# Mutating a nanobody against a TetR family regulator

The target is a TetR family regulatory protein from Actinomycetes.

Target sequence: MATTRGSRRPTAEERRDQVLEVGISVFAEFGYHATKTADIAKRAGISQPYIYALFDDKKALFLACLQRSREQIRDAFAAAWTPRDTPEETLAVLGRTYRGLLGDTDARRLQMQGYAASADPEIREFMRRGFMEVSDMLRERTGADHATVARFMAAGNLLNLGAVLDLPSEYIDMVF

Starting nanobody, numbered sequentially along the chain: EVQLVESGGGLVQAGGSLRLSCVASGIGKLSKGMAWYRQPPGNERDWVATISYSKGFYADSVKGRFTVSRDNAKNTLYLQMNSLEPEDTATYYCWDVYKKIWGQGTLVTVSS

Predicted structure:
């Protein structure tokens, strides 16, 4: 039942947010190709036709889920805005911030599903743009050179692997 | 013009709780990404928590004790602060991540 007792009906925006939160979880579990929008509808407590009132197709929904997860990372990094004395100190703050996101296993797994679906050119371009935007932001905010930022990005991806694979903490504690 | 106004600060004993509010005045609404910062006396402004849509992220020093939330119908950002410690004493600011505007701040003093 989508209606809650004692409150007004959700707006279309609130319904869209609900679908995206559920979609992140379902796509994280099954991946782009195996996910059925009917399963997202069922978990969200809405009809499948209503999903298509909100999103043009499965790919649009998948990209919107990826976009939501990317915005959460961006917002977390933006909150670590406070400048430090050196690029290394600034990157250390951002690294600790990113470690705080690893508990959101669905978001990390969804990110992996985005990479795995990169044979699709539209998904590839979306993932590439997001990756490059983070790299550019890091260089602009920290003043770090390309090699330092590349190593930071590589370390972040190792943390992603550790989170989704449940690697022993000794492997993860050596990162950042 | 949009202004952010914090409220809910005050004096509280260690172990106590406070809830801070941040309301956007004027025509605009709070952005999808909002944050709380704090500035202890004589120190720099430090990040406390961020909310992106409905998901909250926290500094290690407050994780488990503080909760960030929002009420879009009231155009209000909240920070629920539990198990307060003297080290939490600071002026607390809300920050709109997208509009890049600060609130005026609300003072929280935690006495031992």
């Amino acid at each position: 039942m989508a209606t809650t007792r004692g409150s007004r009906r959700p707006t279309a925006e609130e319904r869209r947010d609900q679908v995206l939160e559920v979609g992140i979880s379902v796509f994280a579990e099954f991946g782009y190709h195996a996910t059925k929008t009917a399963d997202i509808a069922k978990r969200a407590g809405i009809s499948q036709p209503y999903i298509y009132a909100l999103f043009d197709d499965k790919k649009a929904l998948f990209l919107a889920c990826l976009q939501r997860s990317r915005e959460q990372i961006r917002d977390a990094f933006a909150a670590a805005w406070t400048p430090r004395d050196t690029p290394e100190e600034t990157l250390a703050v951002l690294g600790r911030t990113y470690r705080g996101l690893l508990g959101d296993t669905d978001a990390r797994r969804l990110q992996m599903q985005g990479y795995a679906a990169s044979a699709d050119p539209e998904i590839r371009e979306f993932m590439r743009r997001g990756f490059m935007e983070v790299s550019d932001m890091l260089r602009e905010r920290t003043g770090a050179d390309h090699a330092t930022v590349a190593r930071f990005m590589a370390a972040g991806n190792l943390l992603n692997l550790g989170a989704v694979l449940d690697l022993p903490s000794e492997y993860i504690d050596m990162v950042f | 013009e949009v202004q952010l106004v914090e409220s809910g600060g005050g004096l509280v004993q260690a172990g106590g709780s406070l809830r801070l509010s941040c309301v956007a005045s004027g025509i605009g609404k709070l952005s999808k990404g909002m944050a709380w910062y704090r500035q202890p006396p004589g120190n720099e402004r430090d990040w406390v928590a961020t909310i992106s849509y409905s998901k909250g992220f926290y500094a290690d020093s407050v994780k488990g004790r503080f909760t960030v939330s929002r009420d879009n119908a009231k155009n209000t950002l909240y920070l629920q602060m539990n198990s307060l410690e003297p080290e939490d004493t600071a002026t607390y600011y809300c920050w709109d991540v997208y509009k890049k505007i600060w609130g005026q701040g609300t003072l929280v003093t935690v006495s031992s």

Every structure and binding effect described here was computed, not measured.

## 1. Ala35Ile

Ala35, in the nanobody's CDR1, only grazed the target's Ala79. Changing it to isoleucine was predicted to be harmful. No reliable binding pose emerged, perhaps because the branched side chain needed more room than was available. The starting design remained the current lead.

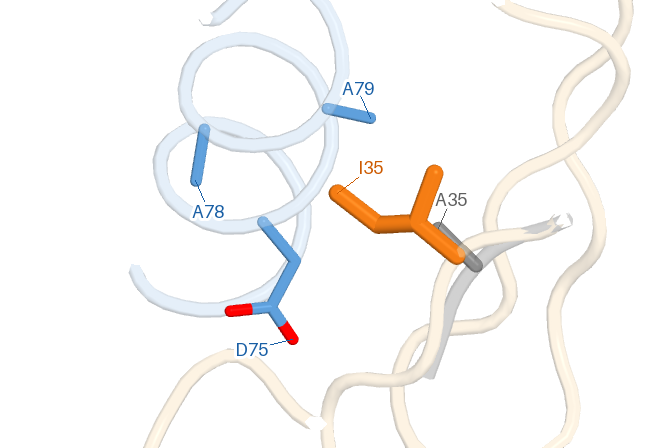
Ala35Ile overlaid on the earlier pose near target Asp75, Ala78 and Ala79, with the old side chain gray, the new one orange and target residues blue. In every panel, a dashed line is a polar contact in that particular model; the discussion ignores those that don't recur across predictions.

## 2. Phe57Lys

Phe57, in CDR2, rested against the target's Gln72, Ala76 and Leu101. With lysine in its place, predicted affinity fell. The variant could not be placed with confidence, and a charged group probably suited this largely nonpolar patch poorly.

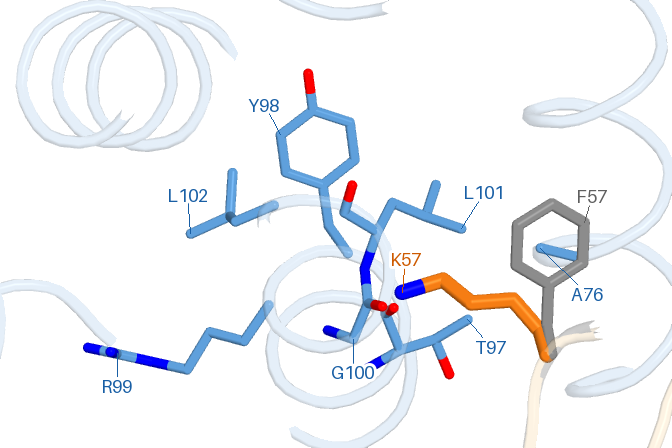
Phe57Lys overlaid on the earlier pose near target Ala76, Gly100 and Leu101.

## 3. Ser52Gly

Ser52, also in CDR2, touched the target's Gln72 and Asp75 and hydrogen-bonded to the latter. Glycine gave a predicted loss and no dependable pose. Removing the side chain eliminated the hydroxyl and may also have loosened the loop.

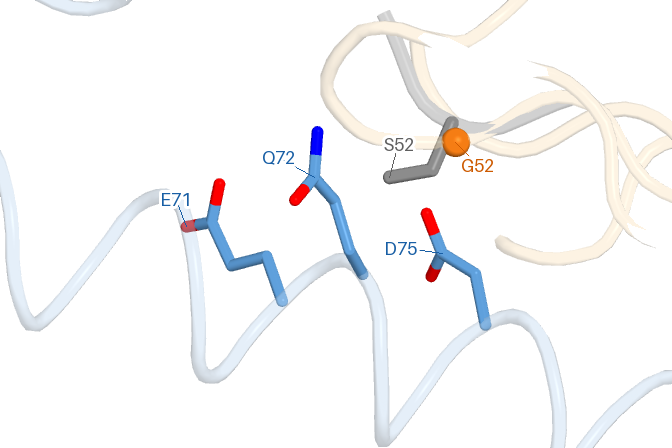
Ser52Gly overlaid on the earlier pose near target Glu71, Gln72 and Asp75.

## 4. Tyr98Arg

In CDR3, Tyr98 lay against the target's Asp75 and hydrogen-bonded to both it and Arg74. Substituting arginine produced a large predicted gain. Arg98 formed a salt bridge with Asp75, suggesting that this acidic stretch of helix preferred a positive charge to a neutral hydrogen-bonding group. This variant became the current lead.

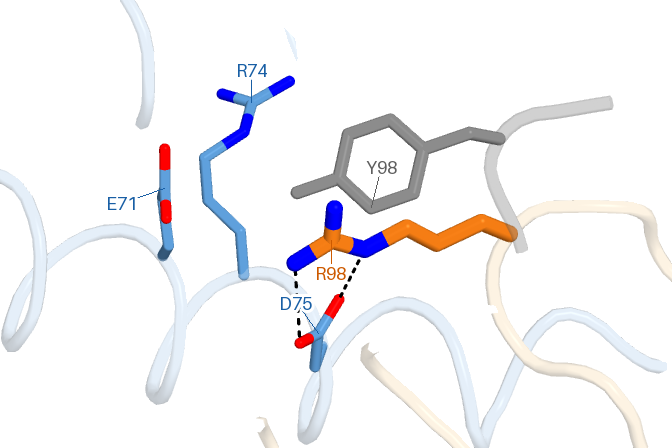
Tyr98Arg with target Glu71, Arg74 and Asp75.

## 5. Lys100Val

Lys100, in CDR3, sat near the target's Arg141, a pairing of like charges. The valine variant underperformed in silico. Val100 met the target's Gln72 and Asp75, but in a different binding pose, so any benefit from removing the repulsion may have been outweighed by the rearrangement. Lysine stayed.

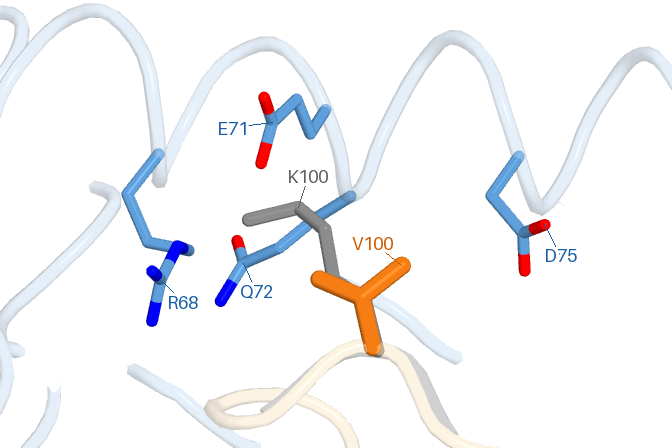
Lys100Val near target Arg68, Glu71, Gln72 and Asp75, with the earlier binder overlaid on the new pose.

## 6. Phe57Leu

In the current lead, the nanobody's Phe57 contacted target Gln72, Leu101 and Asp104. Leucine here was predicted to be helpful. It nestled against the target's Gly100 and Leu101, while the nanobody's Arg98 gained a second salt bridge, to target Glu71. Unlike lysine, leucine kept the position nonpolar, and it may have fitted better than the ring. The mutation was carried forward.

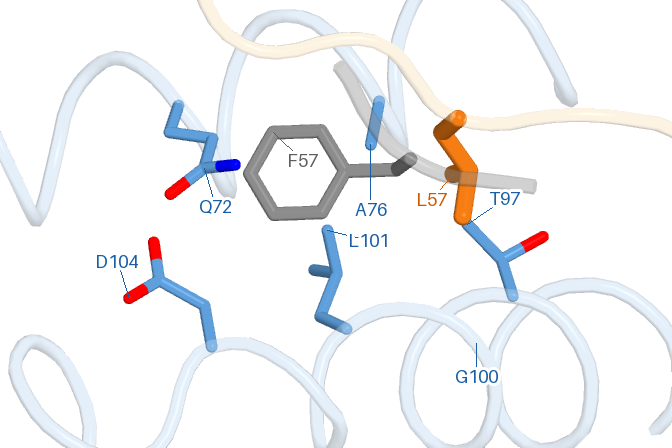
Phe57Leu with target Gln72, Ala76, Gly100, Leu101 and Asp104.

## 7. Ser52Ala

The nanobody's Ser52 still touched target Gln72 and hydrogen-bonded to Asp75. Predicted binding was weaker with alanine. The pose changed, leaving Ala52 just brushing the target's Leu102, Gly103 and Asp166. Together with the glycine result, this suggested that the hydroxyl mattered, beyond serine's small size.

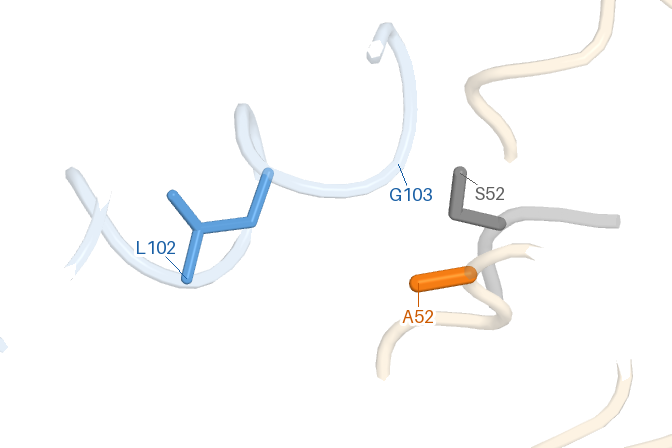
Ser52Ala near target Leu102 and Gly103, with the earlier binder overlaid on the new pose.

## 8. Thr50Tyr

Thr50, in CDR2, leaned on the target's Ala79. Replacing it with tyrosine caused a large predicted loss. No convincing pose was found, most likely because the ring could not fit where the nanobody lay close against the helix.

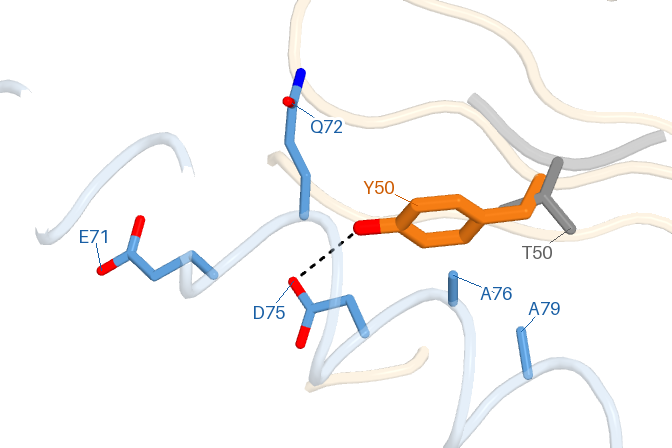
Thr50Tyr with target Gln72, Asp75, Ala76 and Ala79.

## 9. Lys55Tyr

Lys55, in CDR2, touched the target's Gln72 and formed a salt bridge with Asp104. The tyrosine variant outperformed the current lead in silico. Tyr55 spread across target Gln72, Leu101, Gly103 and Asp104 and hydrogen-bonded to the backbone of Gly100. That broader fit apparently outweighed the lost salt bridge.

Elsewhere, the nanobody's Lys29 and Lys32 gained salt bridges to target Glu13 and Asp17, respectively, and its Leu57 reached Ala76. Its Tyr53 stopped packing against Glu71, its Ser54 lost a hydrogen bond to Glu21, and its Val97 left Ala79. This variant became the current lead.

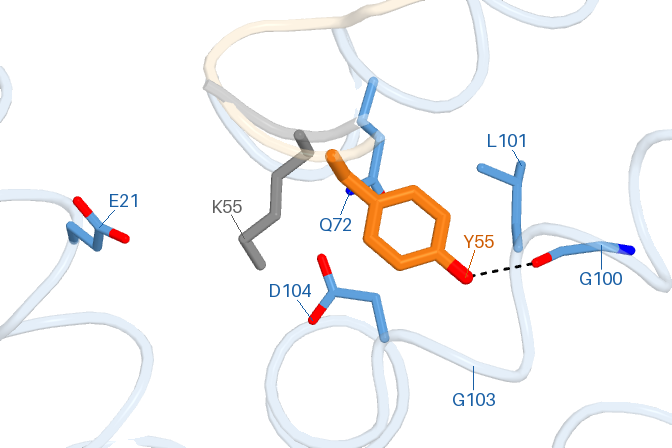
Lys55Tyr with target Gln72, Gly100, Leu101, Gly103 and Asp104.

## 10. Ser52Asp

Aspartate replaced the nanobody's Ser52, which lay against target Gln72 and hydrogen-bonded to Asp75. Predicted affinity fell sharply, and no trustworthy pose remained. A carboxylate here would face the target's Asp75, probably turning an attraction into a repulsion.

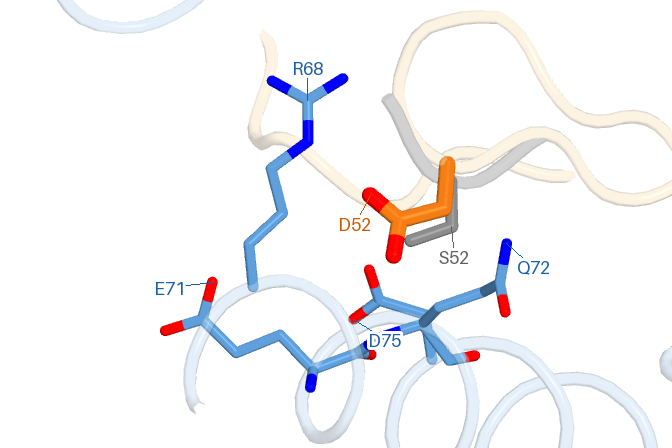
Ser52Asp overlaid on the earlier pose near target Arg68, Glu71, Gln72 and Asp75.

## 11. Tyr53Lys

Tyr53, in CDR2, rested on the target's Arg68 and hydrogen-bonded to Glu71. Lysine was predicted to be very harmful. The nanobody took another pose, in which Lys53 had no lasting target contact. A flexible, charged chain apparently could not replace the ring and its hydroxyl.

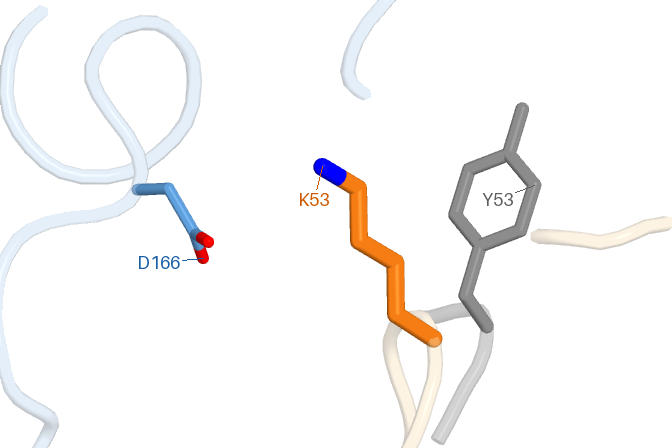
Tyr53Lys near target Asp166, with the earlier binder overlaid on the new pose.

## 12. Tyr55Trp

The nanobody's Tyr55 covered target Gln72, Leu101, Gly103 and Asp104 and hydrogen-bonded to the Gly100 backbone. Enlarging it to tryptophan weakened predicted binding. Trp55 kept Gln72, Gly103 and Asp104 but lost Leu101 and the hydrogen bond, and the nanobody's Leu57 parted from Ala76 and Leu101. The bigger ring, lacking a hydroxyl, seemed to disturb both positions, so tyrosine stayed.

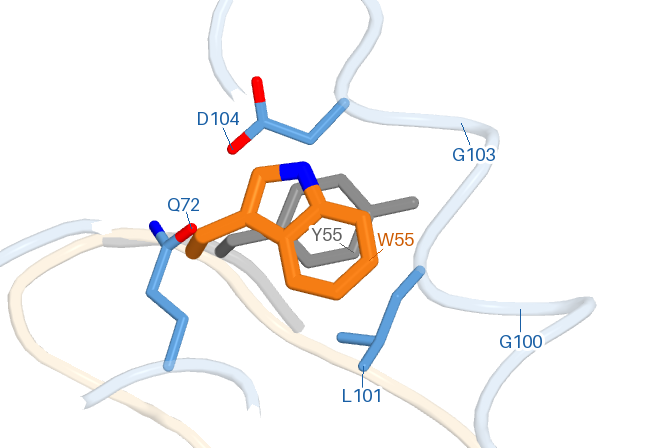
Tyr55Trp with target Gln72, Gly100, Leu101, Gly103 and Asp104.

## 13. Gly33Asn

Gly33, in CDR1, made only glancing contact with the target's Asp75. With asparagine, predicted binding was much weaker. The variant had no credible pose, possibly because the added side chain crowded Asp75, the partner of the nanobody's Ser52 and Arg98.

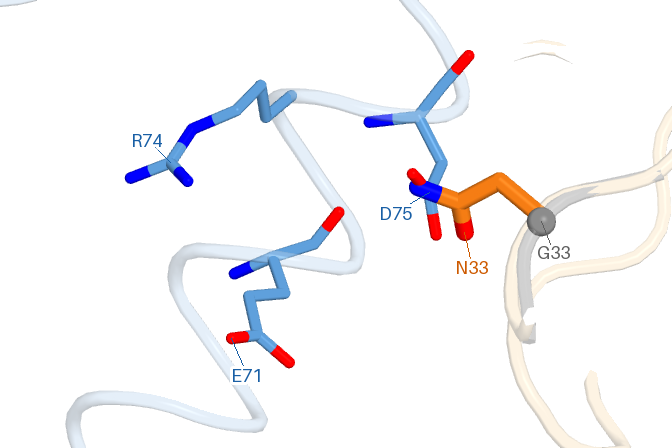
Gly33Asn overlaid on the earlier pose near target Glu71, Arg74 and Asp75.

## 14. Tyr53Glu

Glutamate took the place of the nanobody's Tyr53, which touched target Arg68 and hydrogen-bonded to Glu71. The result was a large predicted loss. The pose shifted, and Glu53 found no consistent partner. Since both charges fared badly here, the likeliest common cause was losing tyrosine's combination of packing and hydrogen bonding.

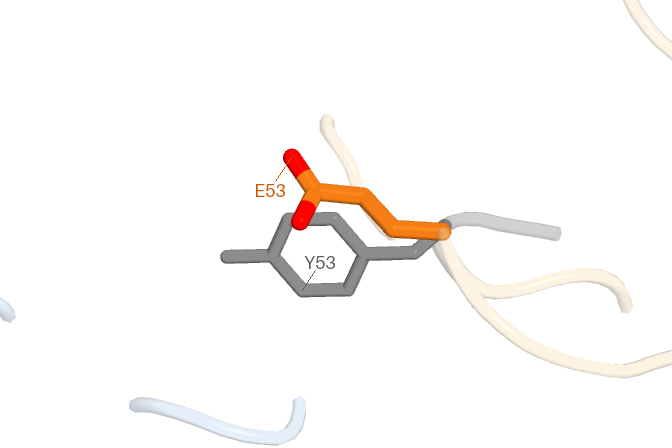
Tyr53Glu, with the earlier binder overlaid on the new pose and no target residue close enough to draw.

## 15. Lys29Ser

Lys29, in CDR1, formed a salt bridge with the target's Glu13. Serine was predicted to be harmless, leaving affinity about the same. Ser29 made no persistent target contact, so the bridge probably contributed little, as is common for charge pairs exposed to water. The current lead kept its lysine.

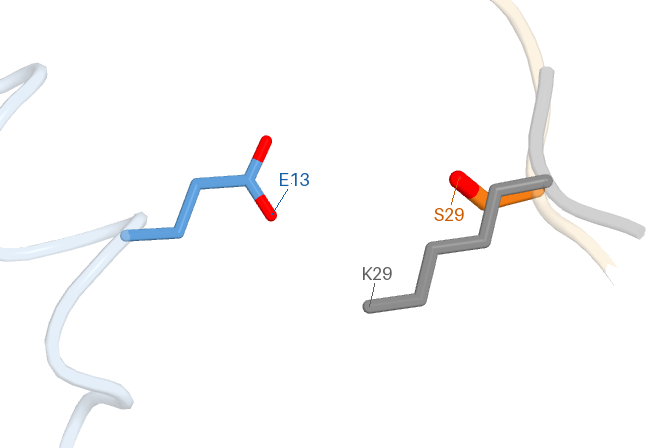
Lys29Ser with target Glu13.

## 16. Ser52Lys

The nanobody's Ser52, which contacted target Gln72 and hydrogen-bonded to Asp75, was changed to lysine. This variant underperformed badly in silico. In a different pose, Lys52 touched the target's Gly103 and formed a salt bridge with Asp166. Although its charge complemented Asp75, lysine was probably too long for the original site. All four substitutions here pointed to a need for a small hydrogen-bond donor.

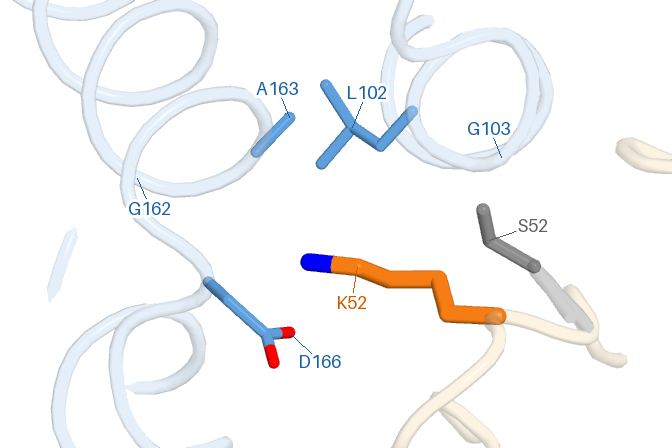
Ser52Lys near target Leu102, Gly103 and Asp166, with the earlier binder overlaid on the new pose.

## 17. Gly33Ala

Alanine added a methyl group to the nanobody's Gly33, which just skimmed target Asp75. Predicted affinity fell. Ala33 pressed against Asp75, while the nanobody's Val97 moved from Asp75 to Ala79, its Ser54 regained the hydrogen bond to Glu21, and its Lys29 lost the bridge to Glu13. These exchanges did not clearly explain the loss, but alanine's milder penalty compared with asparagine was consistent with a shortage of space.

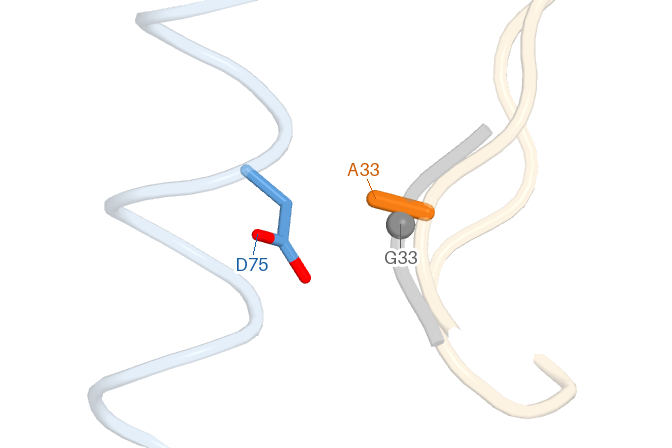
Gly33Ala with target Asp75.

## 18. Arg98Asn

The nanobody's Arg98 lay against target Glu71 and formed salt bridges with both Glu71 and Asp75. Asparagine was predicted to be very harmful. Asn98 offered only a hydrogen bond to Asp75, and the nanobody's Lys29 also lost its bridge to Glu13. Like the original tyrosine, asparagine was neutral, supporting the inference that positive charge made arginine valuable here.

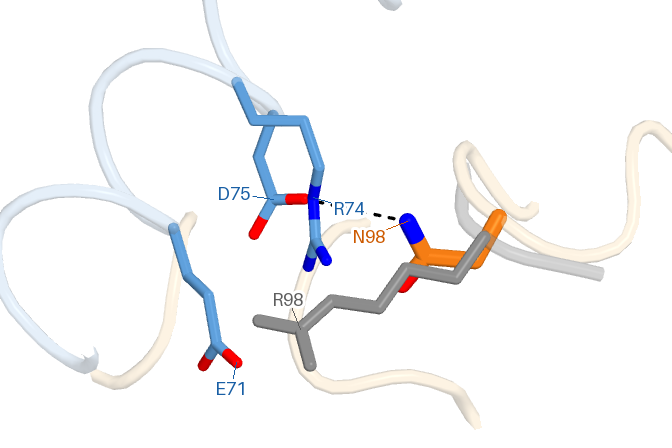
Arg98Asn with target Glu71, Arg74 and Asp75.

## The final design

The best design overall was variant 9, combining Tyr98Arg, Phe57Leu and Lys55Tyr. Its predicted binding was far stronger than the starting nanobody's, and its interface was modelled with confidence.

Final sequence: EVQLVESGGGLVQAGGSLRLSCVASGIGKLSKGMAWYRQPPGNERDWVATISYSYGLYADSVKGRFTVSRDNAKNTLYLQMNSLEPEDTATYYCWDVRKKIWGQGTLVTVSS

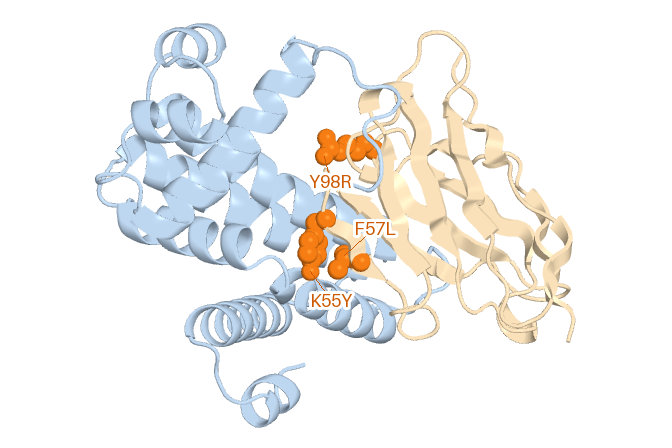
The whole final complex, with the target pale blue, the nanobody pale orange and the side chains that differ from the start as orange spheres.

## What this target wants from a binder

The predictions favor an interface centered on the target's helix from Arg68 to Ala79, especially its acidic Glu71 and Asp75. These were best met by a long, positive arginine at nanobody position 98, a small hydroxyl-bearing serine at 52, and a tyrosine at 53 that also rested on target Arg68.

At the neighboring patch around target Gly100 and Leu101, the predictions favor a medium-sized nonpolar leucine at nanobody position 57. Beside it, they favor tyrosine at 55, which both covered the surface and hydrogen-bonded to the target's backbone.

They argue against extra bulk at nanobody positions 33, 35 and 50, charged residues at 52 and 53, lysine at 57, tryptophan at 55 and valine at 100. A salt bridge was no guarantee of predicted affinity: those from Arg98 appeared central, the one from Lys29 was dispensable, and the one from Lys55 was worth trading for a better fit.